# Substitutions in a minibinder against a fungal type I restriction enzyme R protein N-terminal domain-containing protein

Target: MELTEAQTRKIVRTINIAANASWEGDVSGLAFALLRYTGLDIDNGYLITSENRFKEESRKKGDILVEILISRQKVLIIECKYDTSHPTRDKQQLKGYMQEGFPNGILMYPRKSTFYSLNLEQDDAEVLEGNTYNNVTDYEEIMNGMFNMRVRELEEGN

Starting binder: MSEEQMRKALRRVLERQLRQAIERYRQIVRALKKHGKTPKSRKRYIKLIKEALKVIRRLLKALAKV

The two are predicted to dock like this:
Amino acid sequence: MELTEAQTRKIVRTINIAANASWEGDVSGLAFALLRYTGLDIDNGYLITSENRFKEESRKKGDILVEILISRQKVLIIECKYDTSHPTRDKQQLKGYMQEGFPNGILMYPRKSTFYSLNLEQDDAEVLEGNTYNNVTDYEEIMNGMFNMRVRELEEGN
Amino acid sequence: MSEEQMRKALRRVLERQLRQAIERYRQIVRALKKHGKTPKSRKRYIKLIKEALKVIRRLLKALAKV
Repeated sequence: MELTEAQTRKIVRTINIAANASWEGDVSGLAFALLRYTGLDIDNGYLITSENRFKEESRKKGDILVEILISRQKVLIIECKYDTSHPTRDKQQLKGYMQEGFPNGILMYPRKSTFYSLNLEQDDAEVLEGNTYNNVTDYEEIMNGMFNMRVRELEEGN
Repeated sequence: MSEEQMRKALRRVLERQLRQAIERYRQIVRALKKHGKTPKSRKRYIKLIKEALKVIRRLLKALAKV
């Protein structure tokens, strides 16, 4: 996918803010910008929500859900964390959420993002860990991966 | 664009999404038959089938309103 120079400057600035995150909001800011610029947004028929499985307010602020607006078909869940000290816990939590039917997942830290997929054809619908990217140097790879999560039939119907 | 033309365009989009949703449901059913070897594995696929059916149901409801 291609970005304008202005879009590139904006995403690079957001990447740097997240890389120096002091709280999860800085990381989720990056996630929202990436969703916007990869077209996983309302203008393309996607609904973005924050996960709120139990109670509201300040809960699960790092969890972002992407669904098809009309059908609520699950597309992607992004778990945003600024605290990198519990990687095994964070991975297991994301995998658990993906088992609810999200074919794609991203665990996003301030400087690193790991992609996960729910594979129906192998490993008994097990969640598989994919690539880990450096958010600063590999942001184009991250964006291409997210762009490829788009549902083609939805785009052709717009 | 007229109101009727907008409704026809919406129906076309919903029908396309419905066909995709049905194909995804069929894919999961096939995966259950091929790979659902254990009770735990079967439970995972059945949960995914239930989610796929919810998607289909929502699309049918949306189509009924067009």

All structures and outcomes here are model predictions, not experimental results.

Mutant 1. The predicted consequence of changing binder Leu48 to Met and Glu51 to His, both in helix 2, was strengthened binding. Leu48 had rested on target Leu118, whereas the longer, flexible Met lay against target Gln99 and Gly101. His51 gave up a salt bridge to target Lys74 but packed against it and hydrogen-bonded to the target's Arg72 backbone. Either substitution may have helped, and both were carried forward.

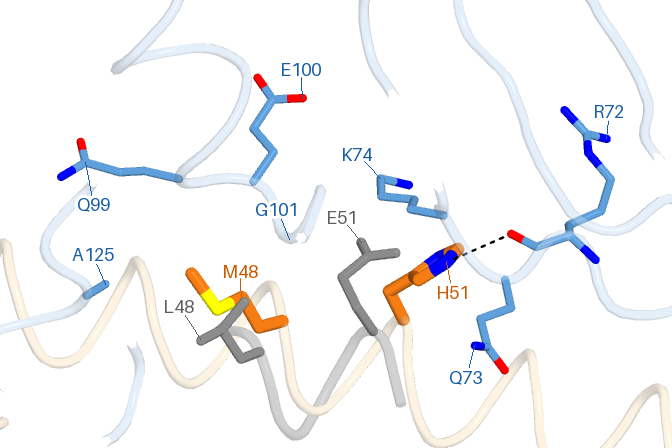
Leu48 to Met and Glu51 to His near target Arg72, Lys74, Gln99 and Gly101, with old side chains gray, new ones orange and target residues blue. Only one of the repeated predictions is pictured each time, with dashes for its possible hydrogen bonds; the text counts only contacts that most of the models share.

Mutant 2. With Ala9 to Arg and Gln17 to Leu in helix 1, the binder was predicted to bind far more readily. Neither residue at position 9 made steady contact. Leu17 touched target Glu153 and Leu154 as Gln had, but a nonpolar side chain plausibly suited the leucine better. Binder Arg24 also gained a hydrogen bond to the target's Gly101 backbone. This mutant became the parent.

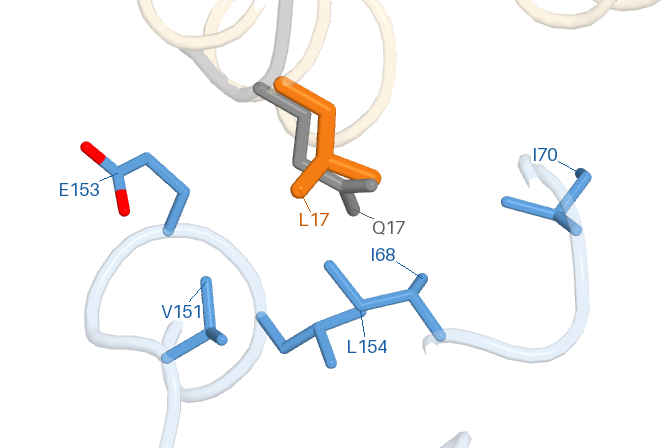
Gln17 to Leu beside target Glu153 and Leu154.

Mutant 3. Computed for Gln27 to Lys and Lys47 to Arg was tighter binding. Lys27 only grazed target Glu121, losing Gln's hydrogen bond to it and its packing on target Leu120. In helix 2, Arg47 formed a salt bridge with target Glu100, where the parent's Lys had held no steady contact. That bridge was a likely contributor, as was a new hydrogen bond from binder Tyr45 to target Asp124. Both substitutions were kept.

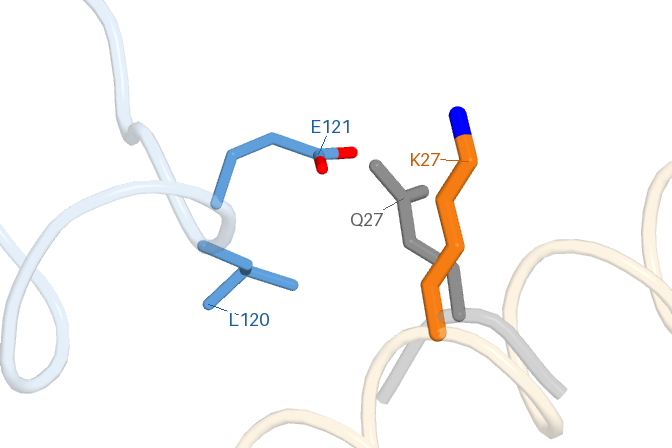
Gln27 to Lys near target Leu120 and Glu121.

Mutant 4. As a result of Ala31 to Ile and Arg47 to Met, predicted affinity decreased. The larger Ile packed on target Leu120, which Ala had hardly reached, but neutral Met could not replace the salt bridge to target Glu100. Binder Arg44 and Tyr45 also lost side-chain bonds to target Asp124. The polar losses apparently outweighed the added packing, and the parent stayed.

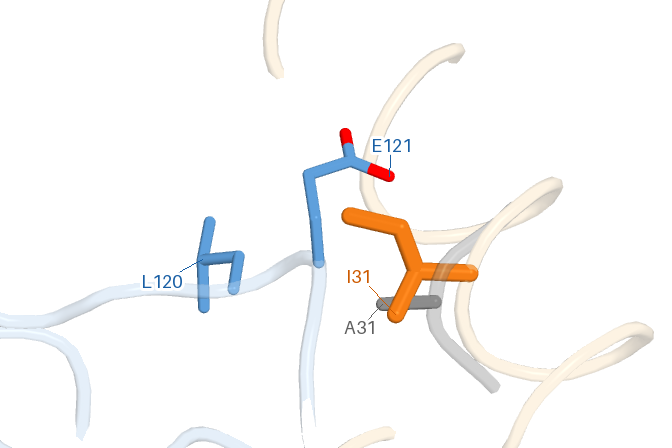
Ala31 to Ile near target Leu120 and Glu121.

Mutant 5. Bearing Arg9 to Ala and Leu59 to Thr, the binder was expected to bind less strongly. Position 9 had no steady partner either way. Leu59, late in helix 2, had packed on target Ser71, which the shorter Thr scarcely met. Lost reach was one possible cause, and Thr is also a poorer helix former.

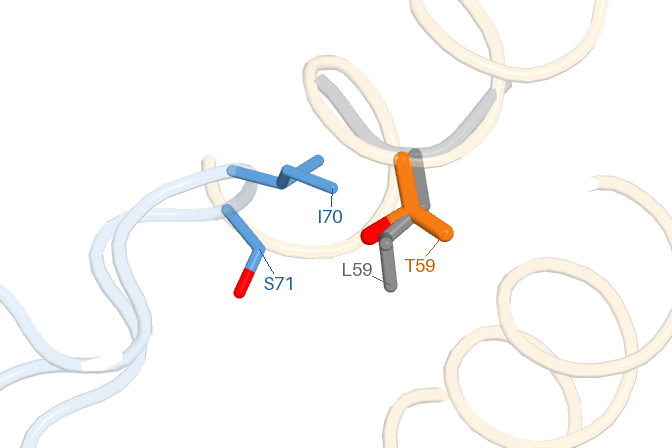
Leu59 to Thr near target Ile70 and Ser71.

Mutant 6. Tyr45 to Arg with Leu59 to Ser led to greatly weakened binding in the model. Tyr45 had packed on target Asp124 and hydrogen-bonded to it and to the target's Ala125 backbone. Despite its complementary charge, Arg left the aspartate and bonded to the backbone of target Leu120 and Gln122. Ser59 largely lost touch with target Ser71, so two separate patches were disturbed.

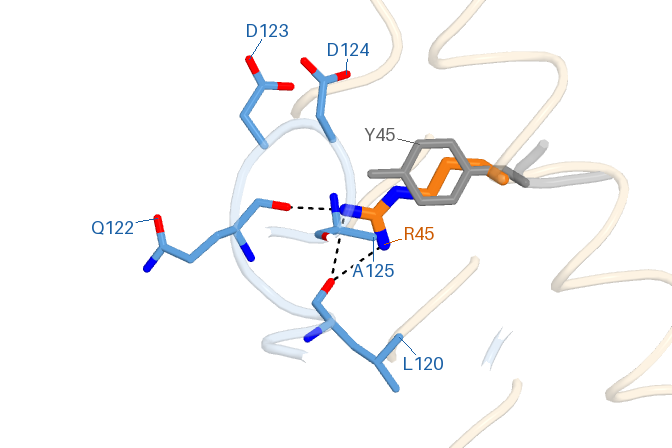
Tyr45 to Arg near target Leu120, Gln122, Asp124 and Ala125.

Mutant 7. Given Arg9 to Tyr and Ile28 to Ala, the modelled binder bound far less readily. Tyr9 brushed target Glu156, and Ala28 lost Ile's faint contact with target Leu120. These small differences did not explain so large a drop, although binder His35 and Tyr45 also loosened their hold on target Asp124.

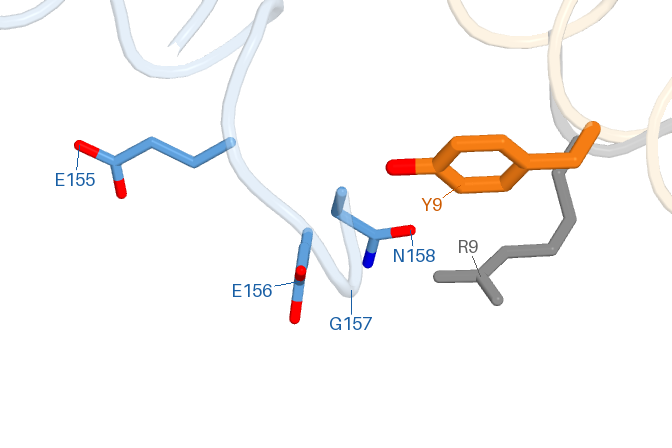
Arg9 to Tyr near target Glu156 and Gly157.

Mutant 8. For Ser2 to Thr and Leu10 to Met, computed binding was essentially unaltered. Neither position, in the N-terminal loop and helix 1 respectively, steadily touched the target before or after. Conservative substitutions away from the interface appeared to be tolerated, and the parent was retained.

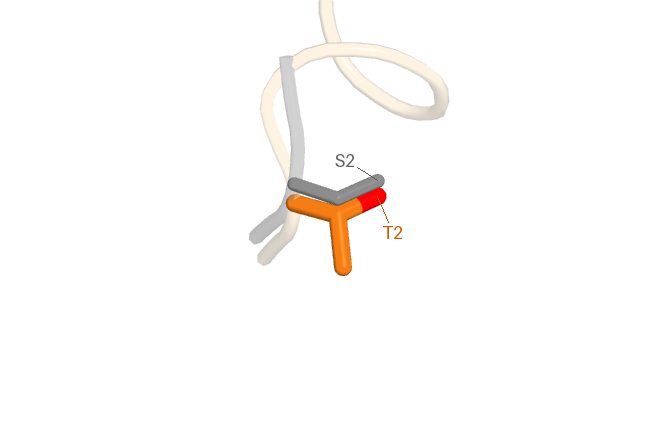
Ser2 to Thr, with no target residue close enough to be drawn.

Mutant 9. Following Arg24 to Thr and His35 to Leu, predicted affinity fell sharply. Thr was presumably too short to make Arg's hydrogen bond to the target's Gly101 backbone. His35 had bonded to the backbone of target Glu121 and lain along Gln122, Asp123 and Asp124 in the same loop. Leu, whose side chain cannot hydrogen-bond, touched only target Asp123 and seemed poorly matched to this acidic stretch.

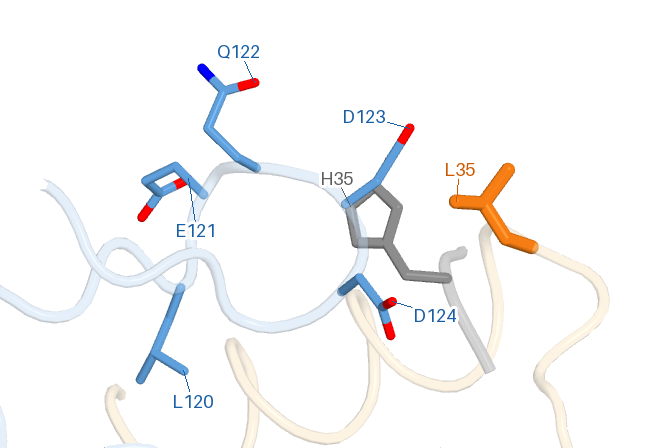
His35 to Leu beside the target loop from Leu120 to Asp124.

Mutant 10. Carrying Leu14 to Arg and Lys27 to Arg, the binder was predicted to bind less strongly. Arg27 turned a glancing contact with target Glu121 into a salt bridge, but Arg14 largely gave up Leu's packing on target Ile70. Placing a charge beside that hydrophobic side chain may have cost more than the bridge returned.

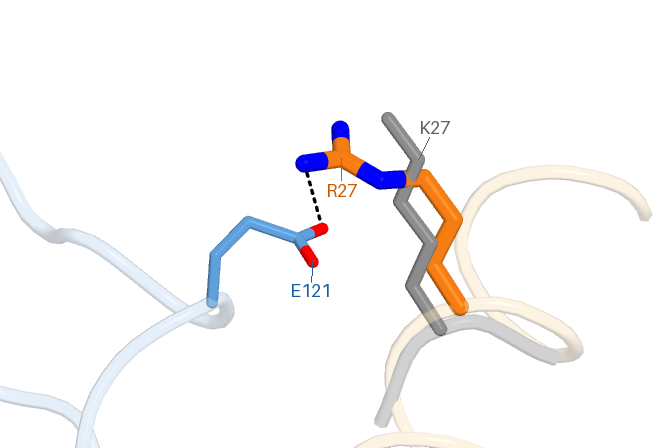
Lys27 to Arg beside target Glu121.

Mutant 11. The modelled consequence of Arg9 to Lys and Arg44 to Ser was weakened binding. Unlike Arg9, Lys reached target Gly157 and Asn158, bonding to the latter's backbone. Ser44 found the backbone of target Gln99 but forfeited Arg's salt bridge to target Asp124. The charge pair was probably worth more than new contacts at the target's C-terminus.

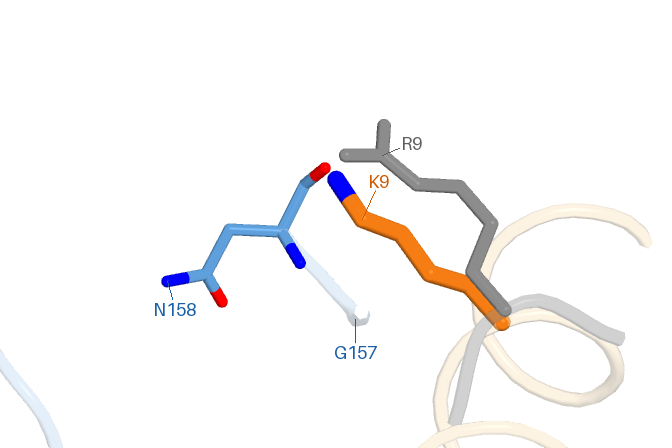
Arg9 to Lys near target Gly157 and Asn158.

Mutant 12. With Ile28 to Val and Arg58 to Gln, the binder was computed to bind about as before. Val, like Ile, just skimmed target Leu120. Gln58 still packed on target Ser71, but lost Arg's hydrogen bond to that residue's backbone and its contact with target Arg72. Those interactions looked dispensable, perhaps because removing a positive charge near the target's arginine compensated. The parent was unchanged.

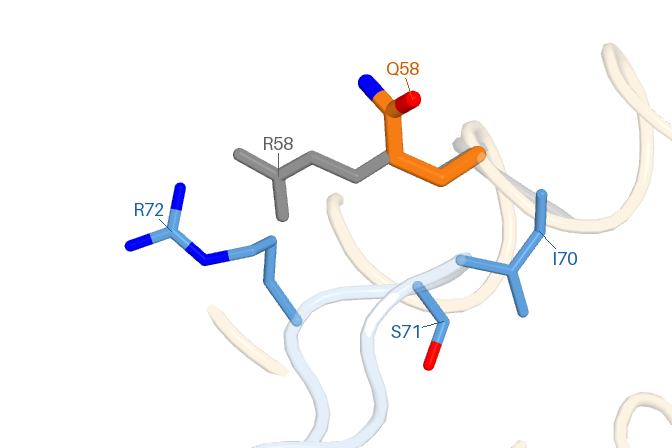
Arg58 to Gln near target Ser71 and Arg72.

Mutant 13. Ile28 to Gln with Leu59 to Val gave weaker computed binding. Gln28 packed more fully on target Leu120 than Ile had, while Val59 withdrew from target Ser71, as Thr and Ser had done. Because Val is nonpolar, the pattern suggested that position 59 needed length as well as hydrophobicity, though it was never varied alone.

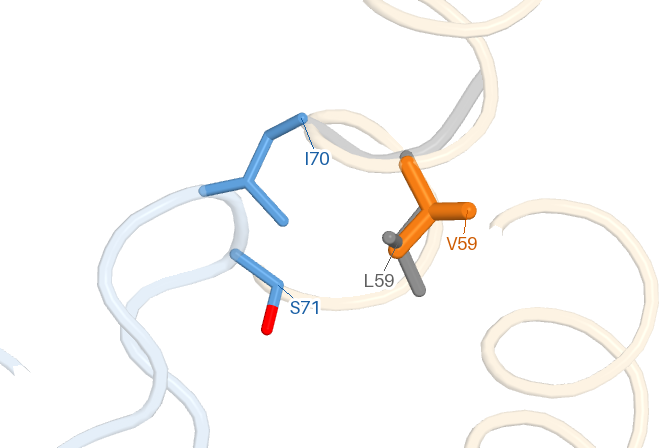
Leu59 to Val near target Ile70 and Ser71.

Mutant 14. After Arg16 to Thr and Arg47 to His, predicted affinity dropped steeply. Thr16 still touched target Glu153 but lost the hydrogen bond to its backbone, and neighbouring binder Leu17 came away from target Glu153 and Leu154. His47, shorter than Arg and mostly neutral, made no bridge to target Glu100. Both helices had thus lost a positive charge facing an acidic residue, a plausible reason for the decline.

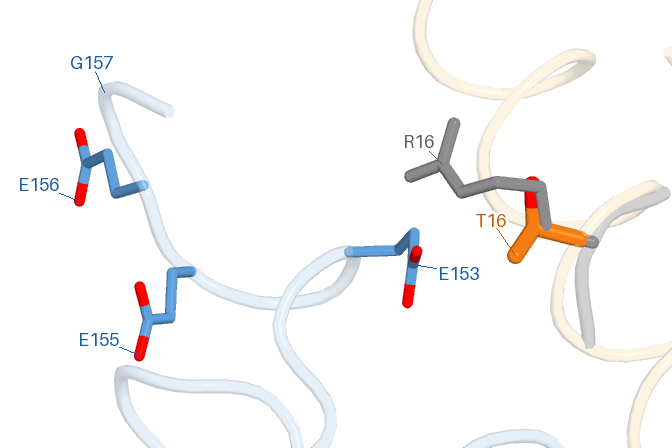
Arg16 to Thr near target Glu153 and Glu156.

Mutant 15. Bearing Arg24 to Asp and Tyr45 to Phe, the binder was expected to bind less strongly. Asp24 lost the bond to the target's Gly101 backbone and only grazed target Gln73. Phe45 packed on target Asp124 and Ala125 but, lacking the hydroxyl, bonded to neither. Binder Gln20 also lost its hydrogen bonds to target Gln73 and Glu153. Ring packing apparently could not make up for these polar contacts.

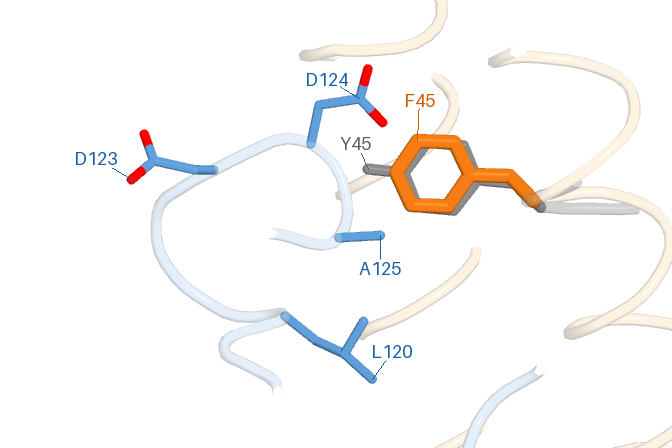
Tyr45 to Phe beside target Asp124 and Ala125.

Mutant 16. Arg9 to Trp with Ala21 to Met resulted in greatly weakened predicted binding. Both added packing: Trp on target Gly157 and Asn158, which Arg had not steadily touched, and Met on target Gln73, which Ala had barely met. Meanwhile binder His35 and Tyr45 lost contacts with target Asp124. The added bulk may have shifted the binder, but the contacts did not establish a cause.

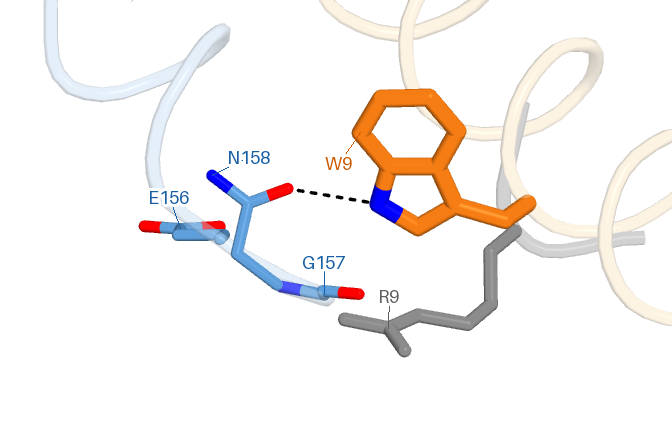
Arg9 to Trp near target Gly157 and Asn158.

The best design was mutant 3, which combined Ala9 to Arg, Gln17 to Leu, Gln27 to Lys, Lys47 to Arg, Leu48 to Met and Glu51 to His. It was predicted to bind far better than the starting binder, with a confidently modelled interface.

Final binder: MSEEQMRKRLRRVLERLLRQAIERYRKIVRALKKHGKTPKSRKRYIRMIKHALKVIRRLLKALAKV

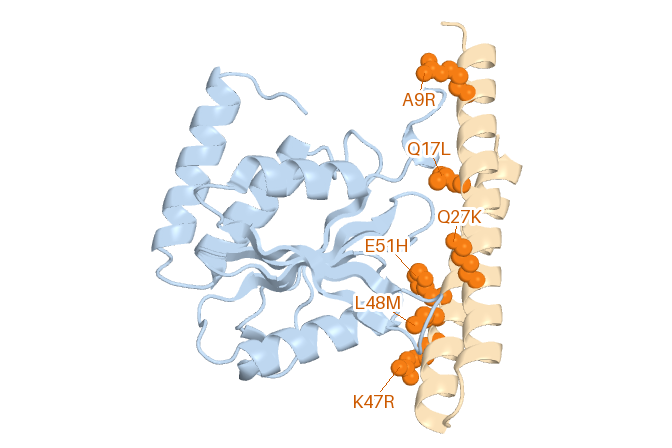
The final complex, with the target pale blue, the binder pale orange and side chains that differ from the start as orange spheres.

Because substitutions came in pairs, the preferences at individual positions remained inferences. The predictions favored long, positively charged or hydrogen-bonding side chains facing the target's acidic loops. Binder His35, Arg44 and Tyr45 converged on target Asp124, and many weaker mutants lost Tyr45's bond to it. Binder Arg47 paired with target Glu100, while Arg24 and Arg16 reached the backbone of target Gly101 and Glu153, respectively.

For packing, the predictions favored binder Leu14 on target Ile70, Leu17 on target Leu154, Met48 across target Gln99 to Gly101, His51 against target Lys74, and Leu59 on target Ser71. Binder Arg9 made no steady contact, yet every mutant that replaced it fared worse. Binder positions 2, 10, 28 and 58 accepted mild substitutions.

The predictions argued against shortening or neutralizing the binder's arginines at 16, 24, 44 and 47, removing hydrogen-bonding groups at 35 and 45, charging position 14, shrinking position 59, or combining bulky residues at 9 and 21. New contacts at the edge of the site did not make up for the loss of established ones.